# Antibody Fv variants against the YcgL domain-containing protein GPB2148_3722

The target is the YcgL domain-containing protein GPB2148_3722 from Pseudomonadota.

Target sequence: MKHLVEIFRSSRKEEMYLYVEKANGLKDVPEILMKQFGEPESVMTLVLEPTRKLARVSTAEVLEGLERNGFFLQMPPTAAELLRREGSRE

Starting Fv, with heavy chain (HC) and light chain (LC) each numbered sequentially: VH: QITLKESGPTLVKPTQTLTLTCTFSGFSLSSSGVIASWIRQPPGKALEWLASITSDDRKNNNPSLKSRLTVTKDTSKNQVVLTMTNMDPVDTATYYCARSLFNVLGVTGLQIWGQGTLVTVSS VL: DIQMTQSPSSLSTSVGDRVTITCRASQDIKSALAWYQQKPGKAPKLLIYAADDLESGVASRFSGSGSGTDFTFTISSLQPEDVATYFCQQSYRYPWTFGQGTKLEIK

The predicted pose of the binder on its target:
Amino acid sequence: MKHLVEIFRSSRKEEMYLYVEKANGLKDVPEILMKQFGEPESVMTLVLEPTRKLARVSTAEVLEGLERNGFFLQMPPTAAELLRREGSRE
Amino acid sequence: QITLKESGPTLVKPTQTLTLTCTFSGFSLSSSGVIASWIRQPPGKALEWLASITSDDRKNNNPSLKSRLTVTKDTSKNQVVLTMTNMDPVDTATYYCARSLFNVLGVTGLQIWGQGTLVTVSS
Amino acid sequence: DIQMTQSPSSLSTSVGDRVTITCRASQDIKSALAWYQQKPGKAPKLLIYAADDLESGVASRFSGSGSGTDFTFTISSLQPEDVATYFCQQSYRYPWTFGQGTKLEIK
């Protein structure tokens, strides 16, 4: 199953992303979520299918969120995830 | 066309501080997901990552050099600056700046490199 | 820190031959691996990122594979212009680290 997905970056929180069906846009995203997300900046459009690899989140979870809710919200990395990725702090 | 160019001194004496500037042309440092990095290569040896700074000002320094390195950016000049203190002859290397992108697919690798500048550390 | 070990350190072969270079990470880096080509006096050039994604404008004879700790870079049919040193690099975790390089020559 293939989806044409548009991905937005949050203006308020680093590495917070919002995935939507391109044809649907942001119309199904709750207003309160959009307030927390801030002004969305489109960063890419891609065809998402189960075999497409994403860096931090499961593609299956994204596709499920799109199907169930009309969007998928990728939260910023946790402190533990950052420690694993970025190692020692200055 | 997107280009990066390193500038700064080519000869530095031991104990002095090195300051290198990387100027971006054809691309804005403020663009979403940009990572600017400094990498060095001693003659005939492997590449060594030094530091990175993101468009949203997150900084990472190589921990083997962390107290010696400072990376900053000036978006109005479209420049990234590396400062490295207490230079030693073993720091003689070609210094590169390079750009990668970070997005939901991960880091794209260092897609664009400057030509490099050889910095010699000798008395 | 994550160490990247390349094999072989040097390789001499003929035009048209298939070239294989390996890179091993000291811990799981998923697919966060890039391959670079560097010619003498020049900056490195990105060929492959995310283990198997070909960079735009790079010839299709170059390919990458692997995940986890074991990665392979392949030139399907060596061309004269492919004489260079090749490096792998992980971007899974800071400090980003490079392999020591593989010097490729033509007989």
């Amino acid at each position: 199953m293939k989806h044409l997905v548009e991905i937005f970056r949050s203006s308020r929180k680093e590495e917070m992303y919002l995935y939507v069906e391109k044809a649907n846009g942001l119309k199904d995203v709750p207003e309160i979520l959009m307030k927390q997300f801030g002004e969305p900046e489109s960063v890419m459009t891609l065809v998402l299918e189960p075999t497409r690899k994403l860096a931090r989140v499961s593609t299956a979870e994204v596709l499920e969120g799109l199907e169930r809710n009309g969007f998928f919200l990728q939260m910023p990395p946790t402190a533990a995830e950052l420690l694993r990725r970025e190692g020692s702090r200055e | 066309q997107i280009t990066l160019k390193e500038s700064g001194p080519t000869l530095v004496k031991p104990t002095q501080t090195l300051t290198l500037t990387c100027t971006f042309s054809g691309f804005s440092l403020s663009s979403s997901g940009v990572i600017a990095s400094w990498i060095r290569q001693p003659p005939g040896k492997a590449l060594e990552w030094l530091a990175s700074i993101t468009s949203d000002d997150r900084k990472n320094n190589n921990p083997s050099l962390k107290s010696r390195l400072t990376v900053t950016k000036d978006t109005s000049k479209n420049q990234v600056v590396l400062t490295m203190t207490n230079m030693d002859p073993v720091d003689t290397a070609t210094y590169y700046c390079a750009r990668s992108l970070f997005n939901v697919l991960g880091v794209t690798g260092l897609q664009i490199w400057g030509q490099g500048t050889l910095v010699t550390v000798s008395s | 820190d994550i160490q990247m070990t390349q094999s072989p350190s040097s390789l001499s072969t003929s035009v048209g031959d298939r070239v294989t270079i390996t890179c091993r990470a000291s811990q799981d880096i998923k697919s966060a691996l890039a391959w670079y080509q560097q010619k003498p006096g020049k900056a490195p050039k990105l060929l492959i990122y995310a283990a198997d994604d070909l960079e735009s404008g790079v010839a299709s004879r170059f390919s990458g594979s692997g995940s986890g700790t074991d990665f392979t870079f392949t030139i399907s049919s060596l061309q004269p212009e492919d004489v260079a040193t090749y490096f792998c690099q992980q971007s899974y975790r800071y400090p980003w680290t490079f392999g020591q390089g593989t010097k490729l020559e033509i007989k």

Every structure and every effect described here comes from computational prediction, with nothing measured.

## CDR-L3 beside target Arg84 and Arg85

The first round makes LC R93D in the starting design, our initial template. LC Arg93 lies against target Arg84 and Arg85 and hydrogen-bonds to the Arg84 backbone. Set against the template, the variant is a weaker predicted binder and is dropped. The model cannot place it reliably. An acid looks attractive beside two arginines, but aspartate probably lacks the reach, and its side chain cannot donate that hydrogen bond.

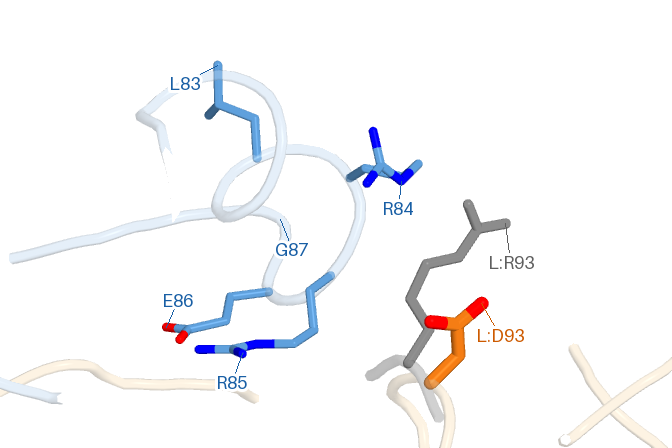
LC R93D near target Arg84, Arg85 and Glu86, with the old side chain gray, the new one orange and target residues blue. These views use one predicted model apiece and draw its polar contacts as dashes; the discussion ignores those that don't recur across predictions.

## The heavy-chain loops around target Arg9, Glu14 and Glu15

HC S32Q replaces a CDR-H1 serine that hydrogen-bonds to target Arg9. Introduced into this binder, it impairs predicted binding, so serine stays. No dependable pose emerges, though glutamine may simply be too long for the site.

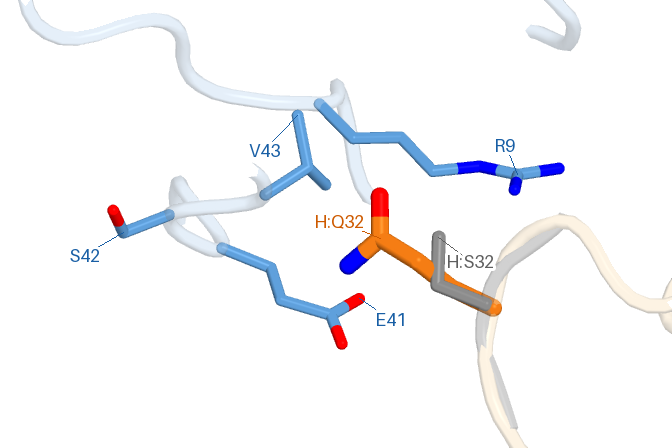
HC S32Q laid onto the template's pose, near target Arg9, Glu41 and Val43.

HC F102H changes a CDR-H3 phenylalanine that rests on target Glu15. The computed call is far better, and this variant becomes the template. Histidine keeps the Glu15 contact, while its backbone now hydrogen-bonds to target Arg9 and Tyr17. Elsewhere, HC Arg58 comes close to target Arg89. The smaller, more polar ring likely suits these charged surroundings and lets the main chain settle against the target.

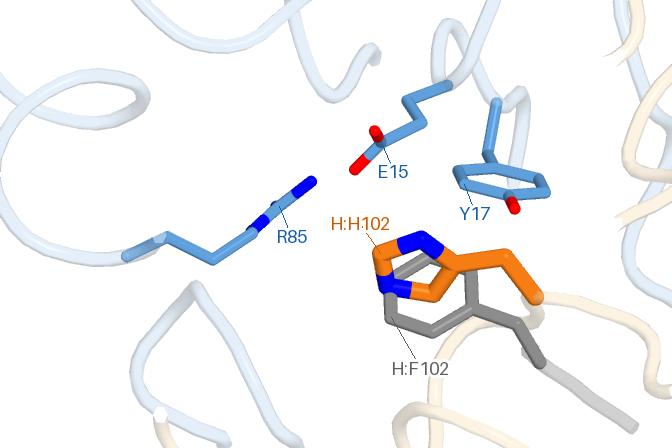
HC F102H with target Glu15, Tyr17 and Arg85.

In CDR-H2, HC S55F removes a hydroxyl that hydrogen-bonds to target Glu14. The variant is modelled as a weaker binder than the template and is set aside. Phenylalanine leans on Glu14 without the hydrogen bond, HC Asp56 loses its packing against that glutamate, and HC Arg58 is no longer near target Arg89. A greasy ring seems a poor substitute for a small donor beside a carboxylate.

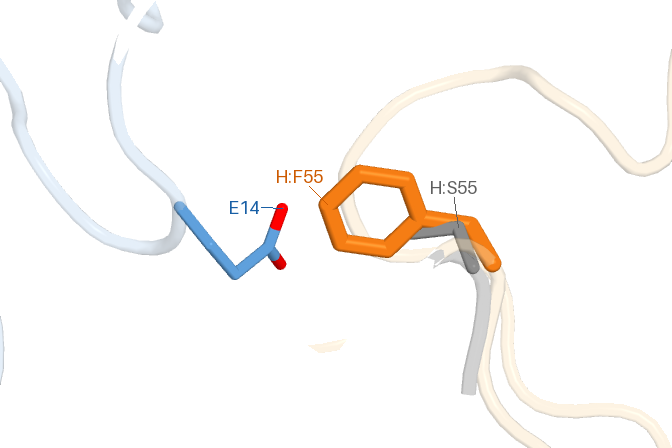
HC S55F with target Glu14.

Next door, HC D56S replaces an aspartate that sits against target Glu14 despite their shared charge. The replacement severely impairs predicted binding and is not kept. The resulting pose is uncertain. One would expect relief from separating two acids, so the contacts do not explain this loss.

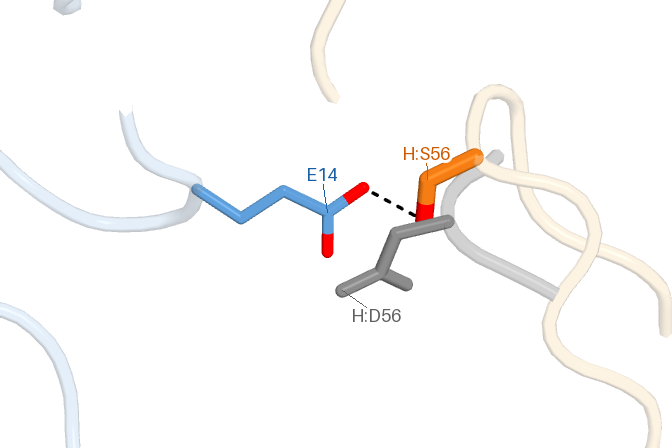
HC D56S with target Glu14.

HC H102W exchanges the histidine that touches target Glu15 and bonds through its backbone to target Arg9 and Tyr17. The prediction comes out far worse, and histidine stays. Tryptophan contacts target Glu15 and Arg85, but both backbone hydrogen bonds disappear. Phenylalanine lacks them too, which suggests that the larger, less polar rings keep this loop from seating well.

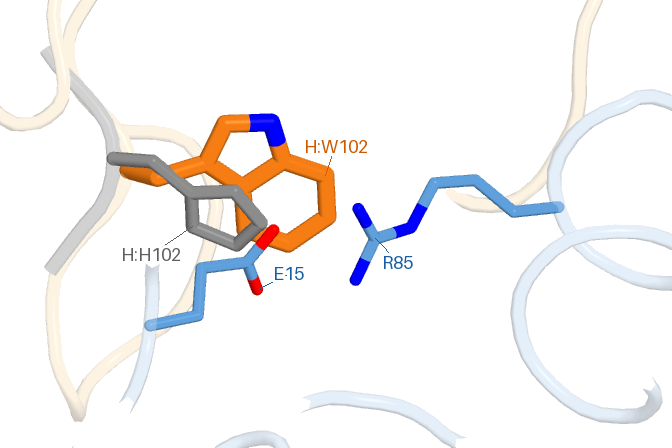
HC H102W with target Glu15 and Arg85.

HC D56R reverses the charge of the aspartate lying against target Glu14. Compared with the template, this is a much weaker predicted binder, and it is discarded. There is no trustworthy pose to show a salt bridge. As serine also fares badly, arginine's bulk is unlikely to be the whole story.

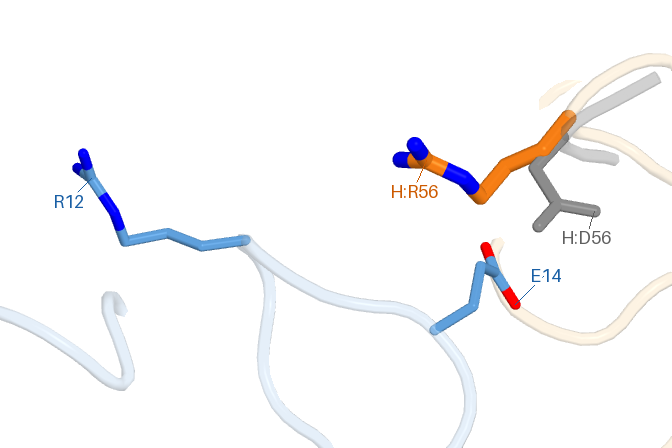
HC D56R laid onto the template's pose, with target Arg12 and Glu14.

HC S32D puts an acid in place of the serine, which in the current template rests against target Arg9. It sharply impairs modelled binding, leaving the template unchanged. The variant's placement is unresolved. Although Arg9 offers a positive partner, target Glu14 is also nearby and may repel a carboxylate.

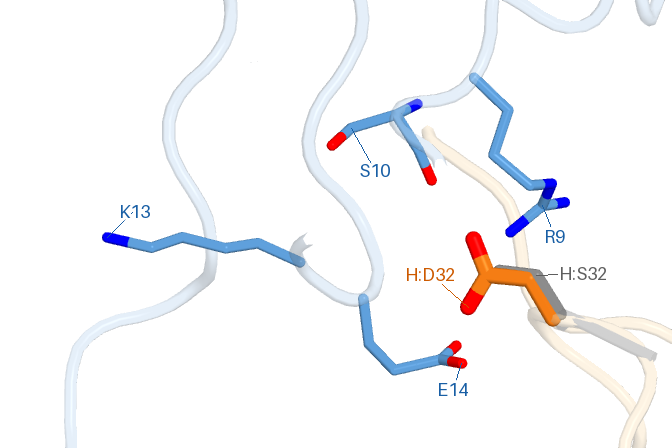
HC S32D laid onto the template's pose, with target Arg9, Ser10, Lys13 and Glu14.

## CDR-H3 near target Met44 and Ala55

HC N103L replaces an asparagine that only grazes target Tyr17 and Met44. The computed verdict is far worse, so asparagine is retained. The model finds no convincing pose, and such light contacts do not account for so large a loss. Perhaps the amide helps shape the loop.

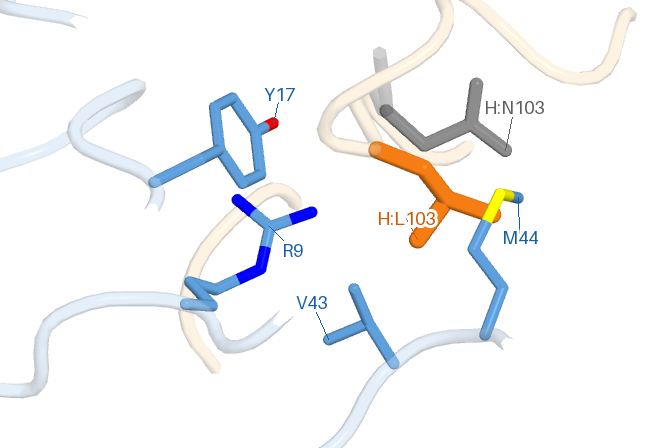
HC N103L laid onto the template's pose, with target Arg9, Tyr17 and Met44.

HC G106H adds a side chain to a glycine that just brushes target Ala55. The variant is expected to bind far more weakly than the template and goes no further. Its geometry is uncertain, but there may be no room for a ring, or the loop may need glycine's backbone freedom.

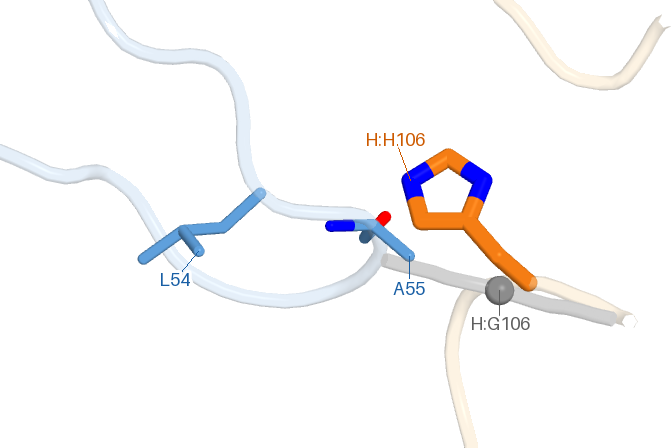
HC G106H laid onto the template's pose, with target Leu54 and Ala55.

## CDR-H2 between target Glu86 and Glu14

HC R58D swaps out an arginine that lies on target Leu82 and forms a salt bridge with target Glu86, close to target Arg89. In this binder the replacement greatly impairs predicted binding and is rejected. No reliable contacts can be read. Presumably attraction to Glu86 turns into repulsion, and Arg89 fails to compensate.

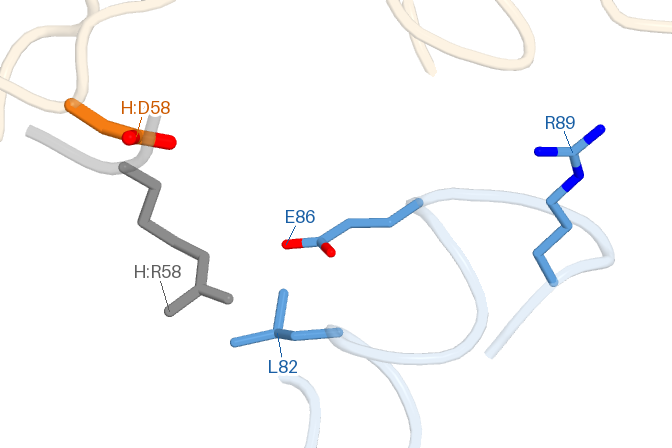
HC R58D with target Leu82, Glu86 and Arg89.

HC R58S puts a small neutral residue at the same contact with target Leu82 and Glu86. The predicted call is far worse, and arginine stays. This pose is also unresolved. Since serine brings no repulsion, the lost salt bridge and packing are the likeliest cause common to both rounds.

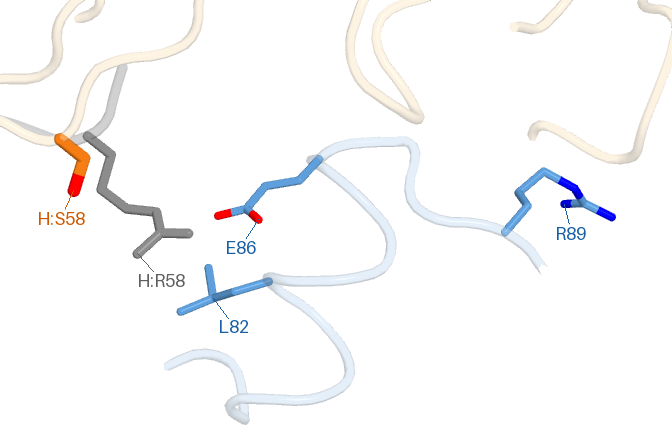
HC R58S with target Leu82, Glu86 and Arg89.

HC D56N neutralizes the aspartate beside target Glu14 while nearly preserving its shape. Against the template, the variant is a far weaker binder in the model and is dropped. It too lacks a credible pose. Serine, arginine and asparagine all lose here, suggesting a need for the carboxylate itself, for reasons the target contacts do not reveal.

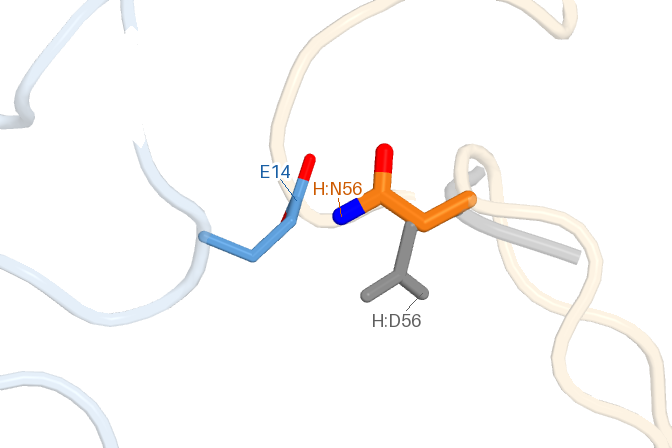
HC D56N laid onto the template's pose, with target Glu14.

## CDR-H1 along target Arg9 to Glu14

HC S32N gives a short amide to the position where serine touches target Arg9. The replacement improves predicted binding and joins HC F102H in the template. Asparagine packs against target Arg9 and Glu14 and hydrogen-bonds to the backbones of target Ser10 and Lys13, while its own backbone bonds to Arg9. Further away, HC His102 gains packing and a hydrogen bond with target Arg85, and the LC Tyr92 backbone bonds to target Arg84.

Both length and chemistry appear to matter. Glutamine carries the same amide one carbon further out, whereas aspartate has the matching length but is charged and cannot donate to a backbone carbonyl.

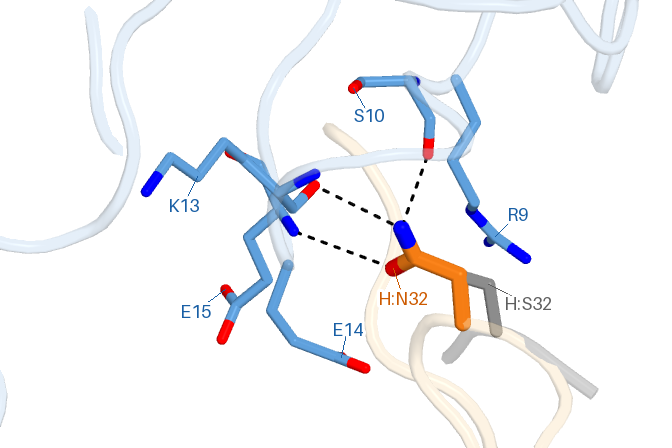
HC S32N with target Arg9, Ser10, Lys13 and Glu14.

## CDR-L2 opposite target Arg52

LC D53E lengthens an acid that forms a salt bridge with target Arg52. The computed call is better, and the replacement is carried forward. Glutamate makes the same pairing, so the contacts alone do not explain the gain. Its extra methylene may allow a more relaxed geometry.

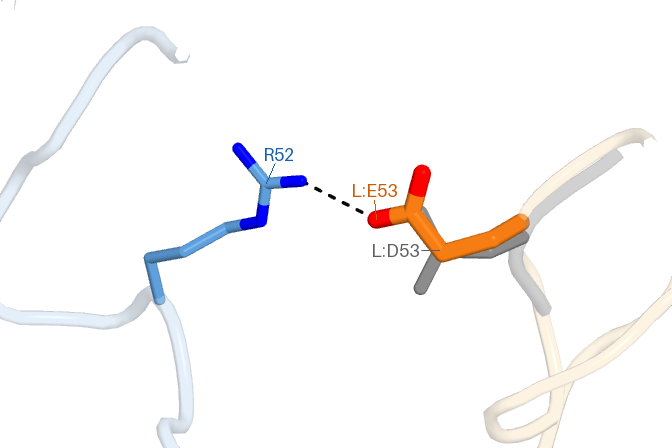
LC D53E with target Arg52.

## The whole interface

The best design overall carries HC S32N/F102H and LC D53E. Its predicted binding is far better than that of the start, and its interface is modelled with confidence.

Final Fv: VH: QITLKESGPTLVKPTQTLTLTCTFSGFSLSSNGVIASWIRQPPGKALEWLASITSDDRKNNNPSLKSRLTVTKDTSKNQVVLTMTNMDPVDTATYYCARSLHNVLGVTGLQIWGQGTLVTVSS VL: DIQMTQSPSSLSTSVGDRVTITCRASQDIKSALAWYQQKPGKAPKLLIYAADELESGVASRFSGSGSGTDFTFTISSLQPEDVATYFCQQSYRYPWTFGQGTKLEIK

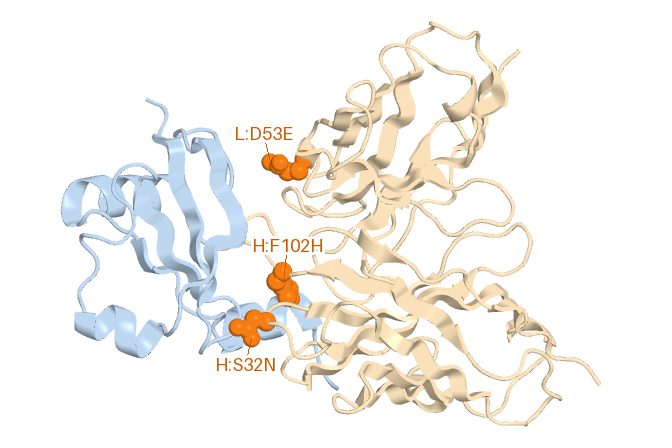
The final complex, with the target pale blue, the binder pale orange and the side chains that differ from the start as orange spheres.

The predictions favor a largely polar grip around a small hydrophobic patch. At that patch, HC Val104 sits on target Ile7, Tyr17 and Tyr19 and pairs backbones with target Ala55, while HC Leu105 meets target Met44. LC Tyr94 adds a main-chain hydrogen bond to target Arg85. These binder positions are never varied, so their importance is inferred from structure alone.

Along target Arg9 to Tyr17, the model prefers compact hydrogen-bonding residues: asparagine at HC 32, serine at HC 55 and histidine at HC 102. It favors long charged side chains for the salt bridges, with HC Arg58 facing target Glu86 and LC Glu53 facing target Arg52. It also favors keeping HC Asp56, HC Asn103, HC Gly106 and LC Arg93.

The predictions argue against large hydrophobic rings at HC 55 or 102, glutamine or aspartate at HC 32, leucine at HC 103 and histidine at HC 106. They also discourage replacing a residue merely because it sits near a like charge, since every such replacement at HC 56, HC 58 and LC 93 weakens modelled binding.